User: The target is a pili assembly chaperone from Enterobacteriaceae.

Target sequence: MLPPVQRIDAMMNGQVKVQGLPDINKLPADRESVFYFNVREIPPKSNKPNTLQIALQTRIKLFWRPKALENTSMKSPWQHKVTLIRNGQDFTVNNPTPYYVIISNASAKKGGNPPAGFTPLMMEPKTSAPLNAKMDSVPVLTYINDYGARMPLYFKCTGNNCQVDEEQSRKG

Starting antibody Fv: VH: QVQLQESGPGLVKPSQTLSLTCSFSGFSLTDPNNAVGWIRQPSGKGLEWLAHIYSDDYKDYNPSLKSRLTISKDTSKNQVSLKITSVTAADTAVYFCARLYQSIMAFDSWGQGTLVTVSS VL: DIQMTQSTSSLSASVGDRVTITCRASQSIEKKLNWYQQKPGKAVKLLIYWASRLHSGVPSRFSGSGSGTDYTLTISSLQQEDFATYFCQQHRGYPWTFGQGTKLEIK

Modelled complex:
């Protein structure tokens, strides 16, 4: 289960102001960075002995995108550059982009249940990771876009190397 | 058939800049799955990763050496270059270039290596 | 930096032996570990990636295992051509680092 991805918009059901890092110039200028923003709930104090008090904390991911990665021609999502390598029932997911890619599901068909053992992936820029699930066929992956929408990635394979089927993936 | 070959000066004087070139064939840096990296091995010692460059010109450097390293590519010539400034005897090593195949996050093809000696 | 330790620098074995080479990381590396073979006068060869996945063209007598900080390379029945130096390498964090190597010699 992948944590929610949020972009902070001004005036969305109240205001949360995100303060920039003191030395943002130390971050890479040509790839995304991730930070975690914690929201803590503080329960009311109890005067009774042996009362359990639970402080709840929700961790929200904050992605920083350098100006160089602002792409006005975002007609083709960068997530469509994702590739797979097949080795029997094992798959490796590759993110060749300077962006984070969040894979929330893998299934035999769109909207299906993932196989046992699957956990969502947060793909760092320029990395690959095992799918951590056995698949009998080439999976349909589900990614989360900038707006929090769940989008499909369908694949076409030549031997063990698989690329996103752009036409099918755009249709949804 | 992926092949890589290093070329370099053999001998470099202290404080000078060491320049290395990796020429390769059987793959292209137009493919986003390909990157080229440099690894060195001082005599009788282990391997040290130096830097690698991706097809989109993004670069990763060993942080301890970053101020002295410059990696670059010429995609049309199938070449990647590494420069190391202000060399010392500690930079004497065999230098390897290798393909980083990003889909598996591994150096899956290596050159034979070239010895560079920094004489004091 | 993540340090990779191969506690055995040299290992003697005979053809046909089962050989195990170990590699320990200074912190969890989440199976982001590769194994390489180095022979004098020959290019370094990738054997195993992601701790346990066999690279194309590598004989099935090679296998890898491990998780967290502890990883192993196993050669199930040693062949003459397997005498070489073996390195582990992590890619969990920068700088990417190698173990010091384990030289496998003929007994």

Model: All structures and effects on binding described here are computational predictions, not measurements.

User: Numbering each chain sequentially, with H: and L: for the antibody's heavy and light chains and no prefix for the target, what does H:Q102->L do?

Model: H:Q102, in CDR-H3, hydrogen-bonds to the backbone of N95 and K126, rests against P96 and K126, and bonds to S128 through its own backbone. With leucine, predicted binding is weaker. No reliable pose emerges, but losing the amide's hydrogen bonds is a plausible cause.

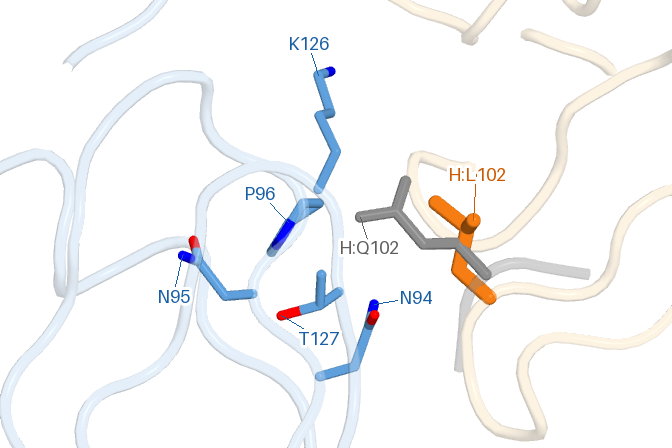
H:Q102->L near N94, N95, P96 and K126, with the old side chain gray, the new one orange and target residues blue. Throughout, dashed lines are the polar contacts of just the one model drawn; a bond that most other predictions lack is treated as absent in the text.

User: What about H:D56->Q?

Model: H:D56, in CDR-H2, forms a salt bridge with K126. The edit is predicted to be deleterious. The mutant's placement is uncertain, though neutral glutamine presumably cannot replace the charge pairing.

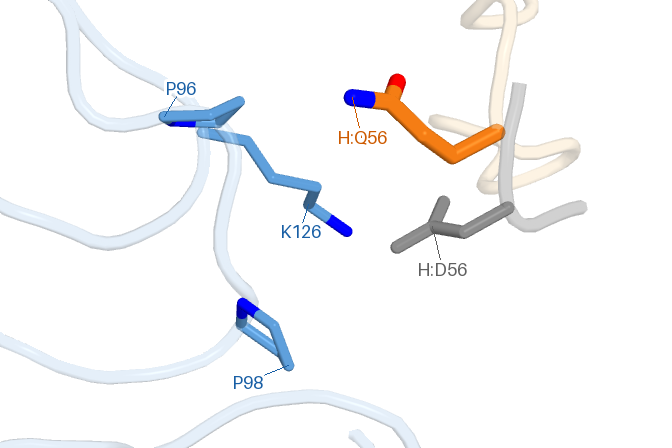
H:D56->Q beside P96, P98 and K126.

User: And H:D56->S + H:M105->V?

Model: Besides the K126 salt bridge, this involves H:M105 in CDR-H3, which lies against T127 and S128. Predicted binding is far weaker, with no dependable pose. Lost charge pairing and shorter reach could both matter, but their shares cannot be separated.

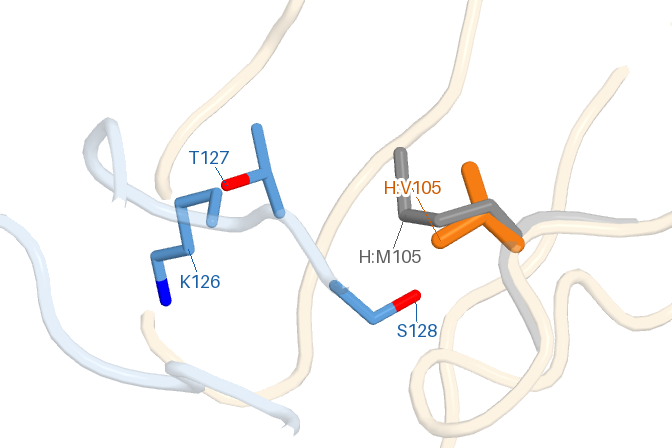
H:M105->V laid onto the earlier design's pose, with K126, T127 and S128.

User: How does H:I104->E fare?

Model: H:I104, in CDR-H3, only grazes S128. The edit is expected to enhance affinity, and this mutant becomes the best design so far. Glutamate makes the same marginal contact, so the contacts do not explain the gain.

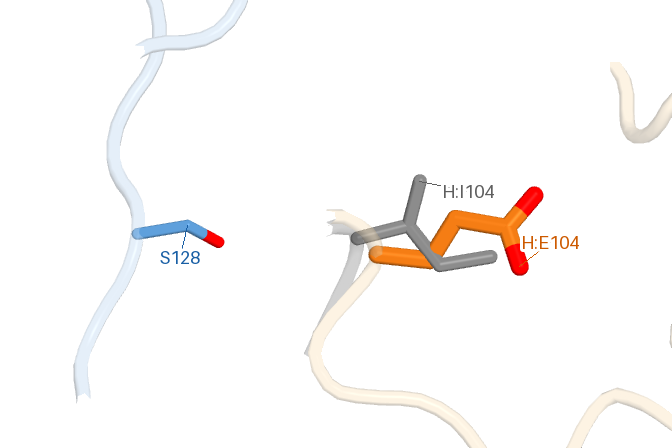
H:I104->E next to S128.

User: With H:E104 carried forward, what does H:S103->T + H:M105->R do?

Model: H:S103, also in CDR-H3, sits against I85 and N94 and makes a backbone hydrogen bond to S128, while H:M105 covers T127 and S128. This mutant is predicted to bind far more weakly. It cannot be placed reliably; either the added branch or the new charge might fit poorly against the target's strands.

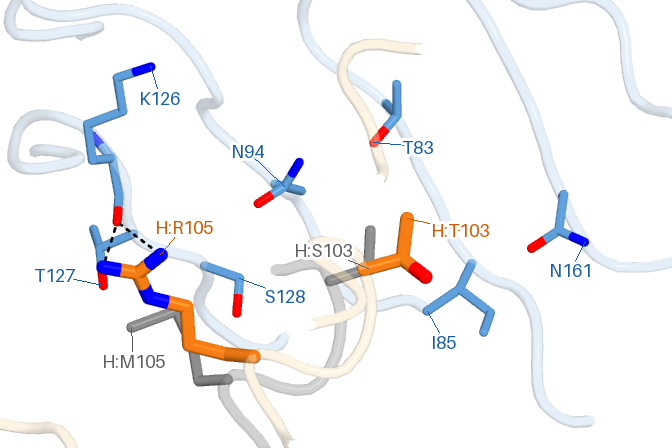
H:S103->T + H:M105->R among I85, N94, T127 and S128.

User: What about H:M105->N alone?

Model: This changes only the methionine lying along T127 and S128, and it is expected to reduce affinity sharply. The resulting geometry is unclear, but a short polar amide is probably a poor substitute for a long, flexible, nonpolar chain on that strand.

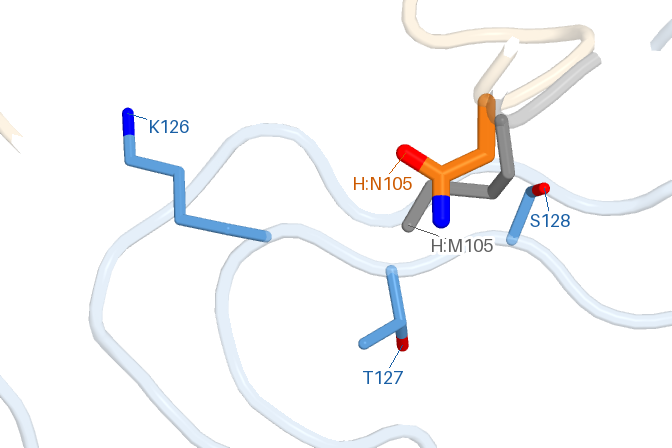
H:M105->N with K126, T127 and S128.

User: And H:S103->F + L:W50->D?

Model: H:S103 touches I85 and N94, and L:W50, in CDR-L2, spreads across S128, A129 and P130. The pair is predicted to be strongly deleterious and yields no trustworthy pose. Phenylalanine may crowd the strands, and aspartate gives up a broad aromatic surface, but neither edit is isolated.

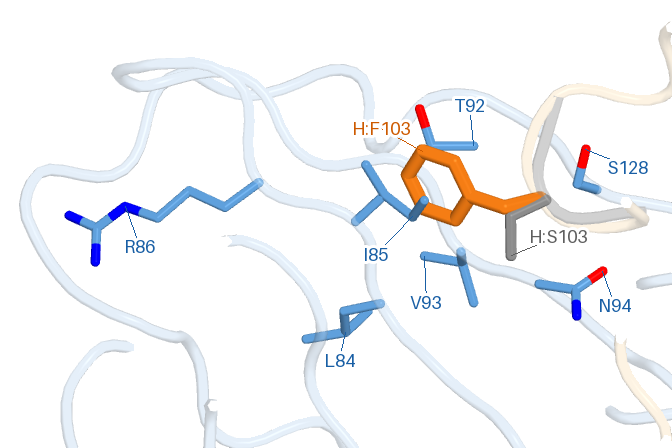
H:S103->F laid onto the earlier design's pose, near I85, T92, N94 and S128.

User: What happens with H:Y54->V?

Model: H:Y54, in CDR-H2, leans on K126. Predicted binding becomes much weaker. The new contacts are uncertain, but valine is likely too short to support the lysine's hydrocarbon stem as the ring does.

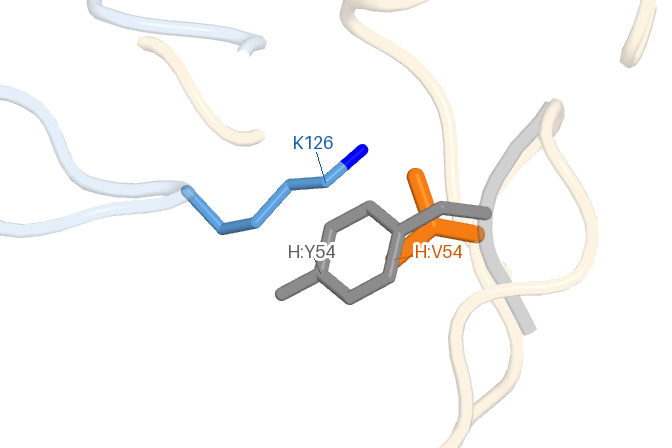
H:Y54->V beside K126.

User: How about H:Y58->E?

Model: H:Y58, in the same loop, contacts D30, R31 and K126 and hydrogen-bonds to R31. The mutant is predicted to bind far more weakly than the best design so far. With no reliable pose, repulsion from D30 and loss of ring packing are only possible explanations.

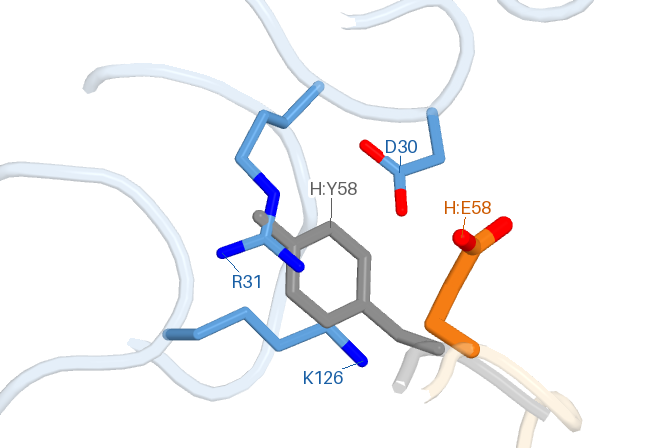
H:Y58->E with D30, R31 and K126.

User: What does H:S103->G do?

Model: It removes the side chain that meets I85 and N94. Predicted binding is far stronger, making this the best design so far. Glycine just brushes I85 and T92, while in CDR-H1, H:P32 gains a backbone hydrogen bond to N94 and H:N33 settles against I85. L:R53 loses its hydrogen bond to T92. The extra room or backbone freedom probably lets the heavy chain seat better on the strands.

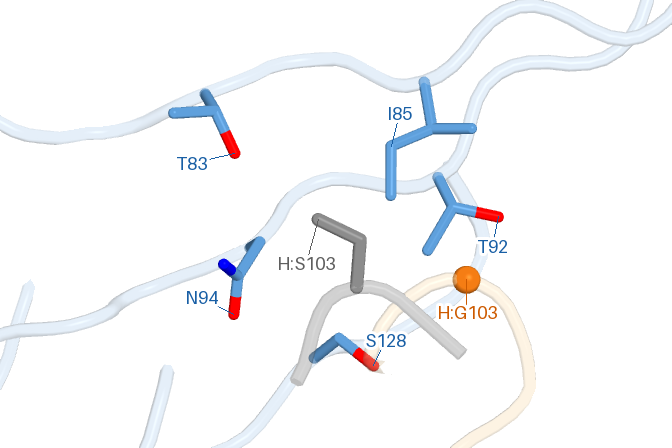
H:S103->G among T83, I85, T92, N94 and S128.

User: Keeping H:G103 and H:E104, what about H:Y54->W?

Model: This enlarges the ring that rests on K126, and it is expected to reduce affinity. Tryptophan still touches K126, and contacts appear with P98, R31 and N95. However, H:P32 loses its hold on N94 and P96, and H:N33 its packing with I85. The bulkier ring may shift the antibody at the expense of CDR-H1.

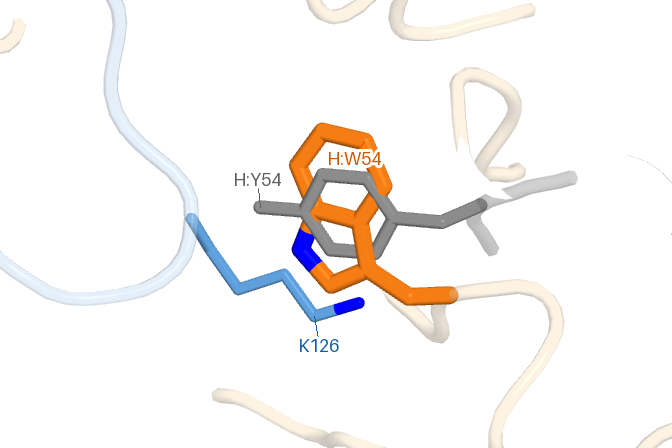
H:Y54->W beside K126.

User: And H:G103->T?

Model: H:G103 has only glancing contact with I85 and T92. Threonine is predicted to be highly deleterious. No convincing pose results, but the outcome suggests that there is too little space here for a branched side chain.

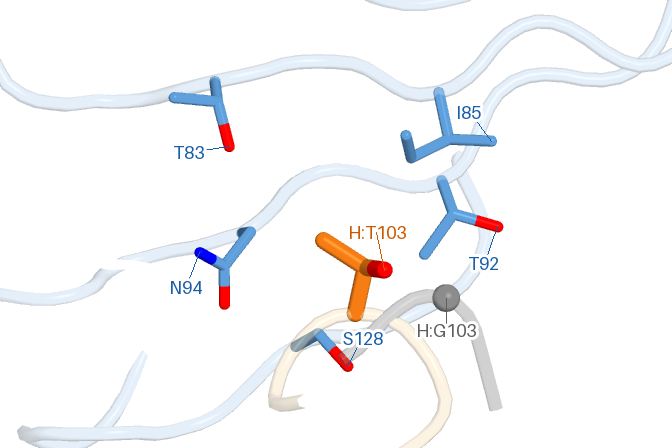
H:G103->T near I85, T92, N94 and S128.

User: What does H:Y58->E do now that H:G103 is present?

Model: Here H:Y58 hydrogen-bonds to D30 and lies against D30 and K126. Predicted binding is again much weaker. Glutamate forms salt bridges with R31 and K126 but sits close to the negatively charged D30. H:G103 and L:R53 gain contacts, while CDR-H1 loses some with T83, N94 and P96. Repulsion and the altered seating seem to outweigh the new salt bridges.

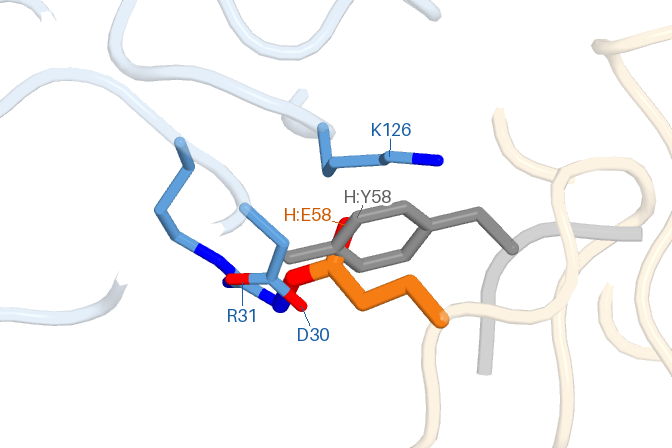
H:Y58->E alongside D30, R31 and K126.

User: How does H:Y58->N + H:Q102->Y fare?

Model: H:Y58 touches D30 and K126. In the best design so far, H:Q102 packs against and hydrogen-bonds to N94, with a backbone bond to S128. The mutant is predicted to bind more tightly, and both edits are kept. H:N58 hydrogen-bonds to R31 and contacts K126, while H:Y102 lies across N94, T127 and S128 and retains the backbone bond. A neutral amide may suit the mixed charges of D30 and R31, and the ring may add useful packing, but neither edit can be credited alone.

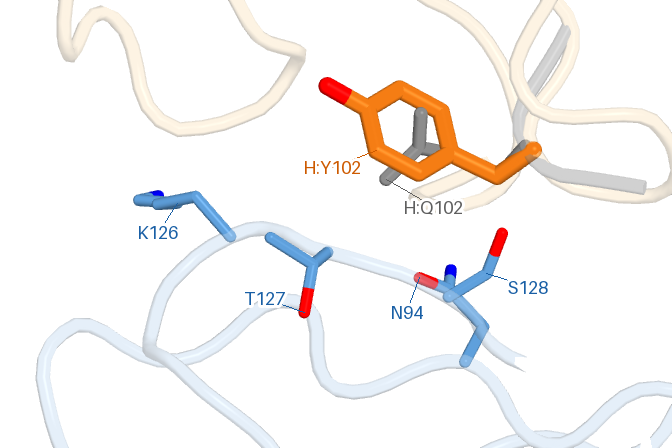
H:Q102->Y with N94, K126, T127 and S128.

User: Which design ranks highest overall?

Model: The one carrying H:Y58->N + H:Q102->Y + H:S103->G + H:I104->E. Its predicted binding is far stronger than the starting design's, and its interface is modelled with confidence.

Its sequence: VH: QVQLQESGPGLVKPSQTLSLTCSFSGFSLTDPNNAVGWIRQPSGKGLEWLAHIYSDDNKDYNPSLKSRLTISKDTSKNQVSLKITSVTAADTAVYFCARLYYGEMAFDSWGQGTLVTVSS VL: DIQMTQSTSSLSASVGDRVTITCRASQSIEKKLNWYQQKPGKAVKLLIYWASRLHSGVPSRFSGSGSGTDYTLTISSLQQEDFATYFCQQHRGYPWTFGQGTKLEIK

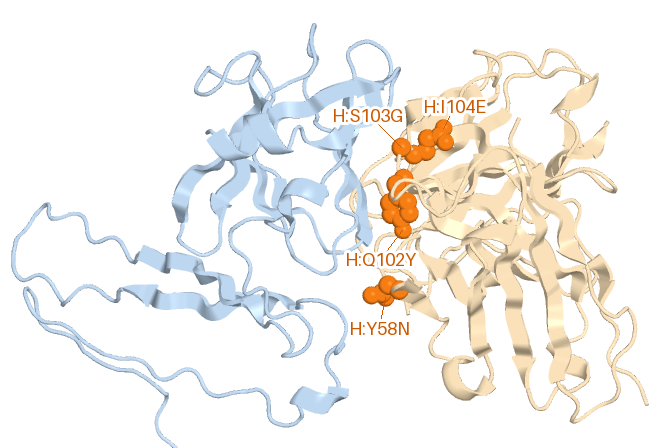
The whole complex, with the target pale blue, the antibody pale orange and side chains that differ from the start as orange spheres.

User: What does this target want from a binder?

Model: Around K126, the predictions favor aspartate at H:56 for the salt bridge and tyrosine at H:54, where both valine and tryptophan do worse. R31 pairs with H:D60, which is never varied. At H:58 they favor an uncharged hydrogen-bonding residue over glutamate, probably because D30 is close.

Along the strands, they favor glycine at H:103, with H:P32 and H:N33 engaging T83, I85, N94 and P96. Tyrosine at H:102 works alongside H:N58, whereas leucine falls behind glutamine. Methionine at H:105 covers T127, and glutamate is preferred to isoleucine at H:104 for no evident structural reason. L:W50 covers T92, A129 and P130, though its contribution is never isolated.

The predictions argue most clearly against added bulk at H:103, a short polar residue at H:105, a small one at H:54 and a negative charge at H:58.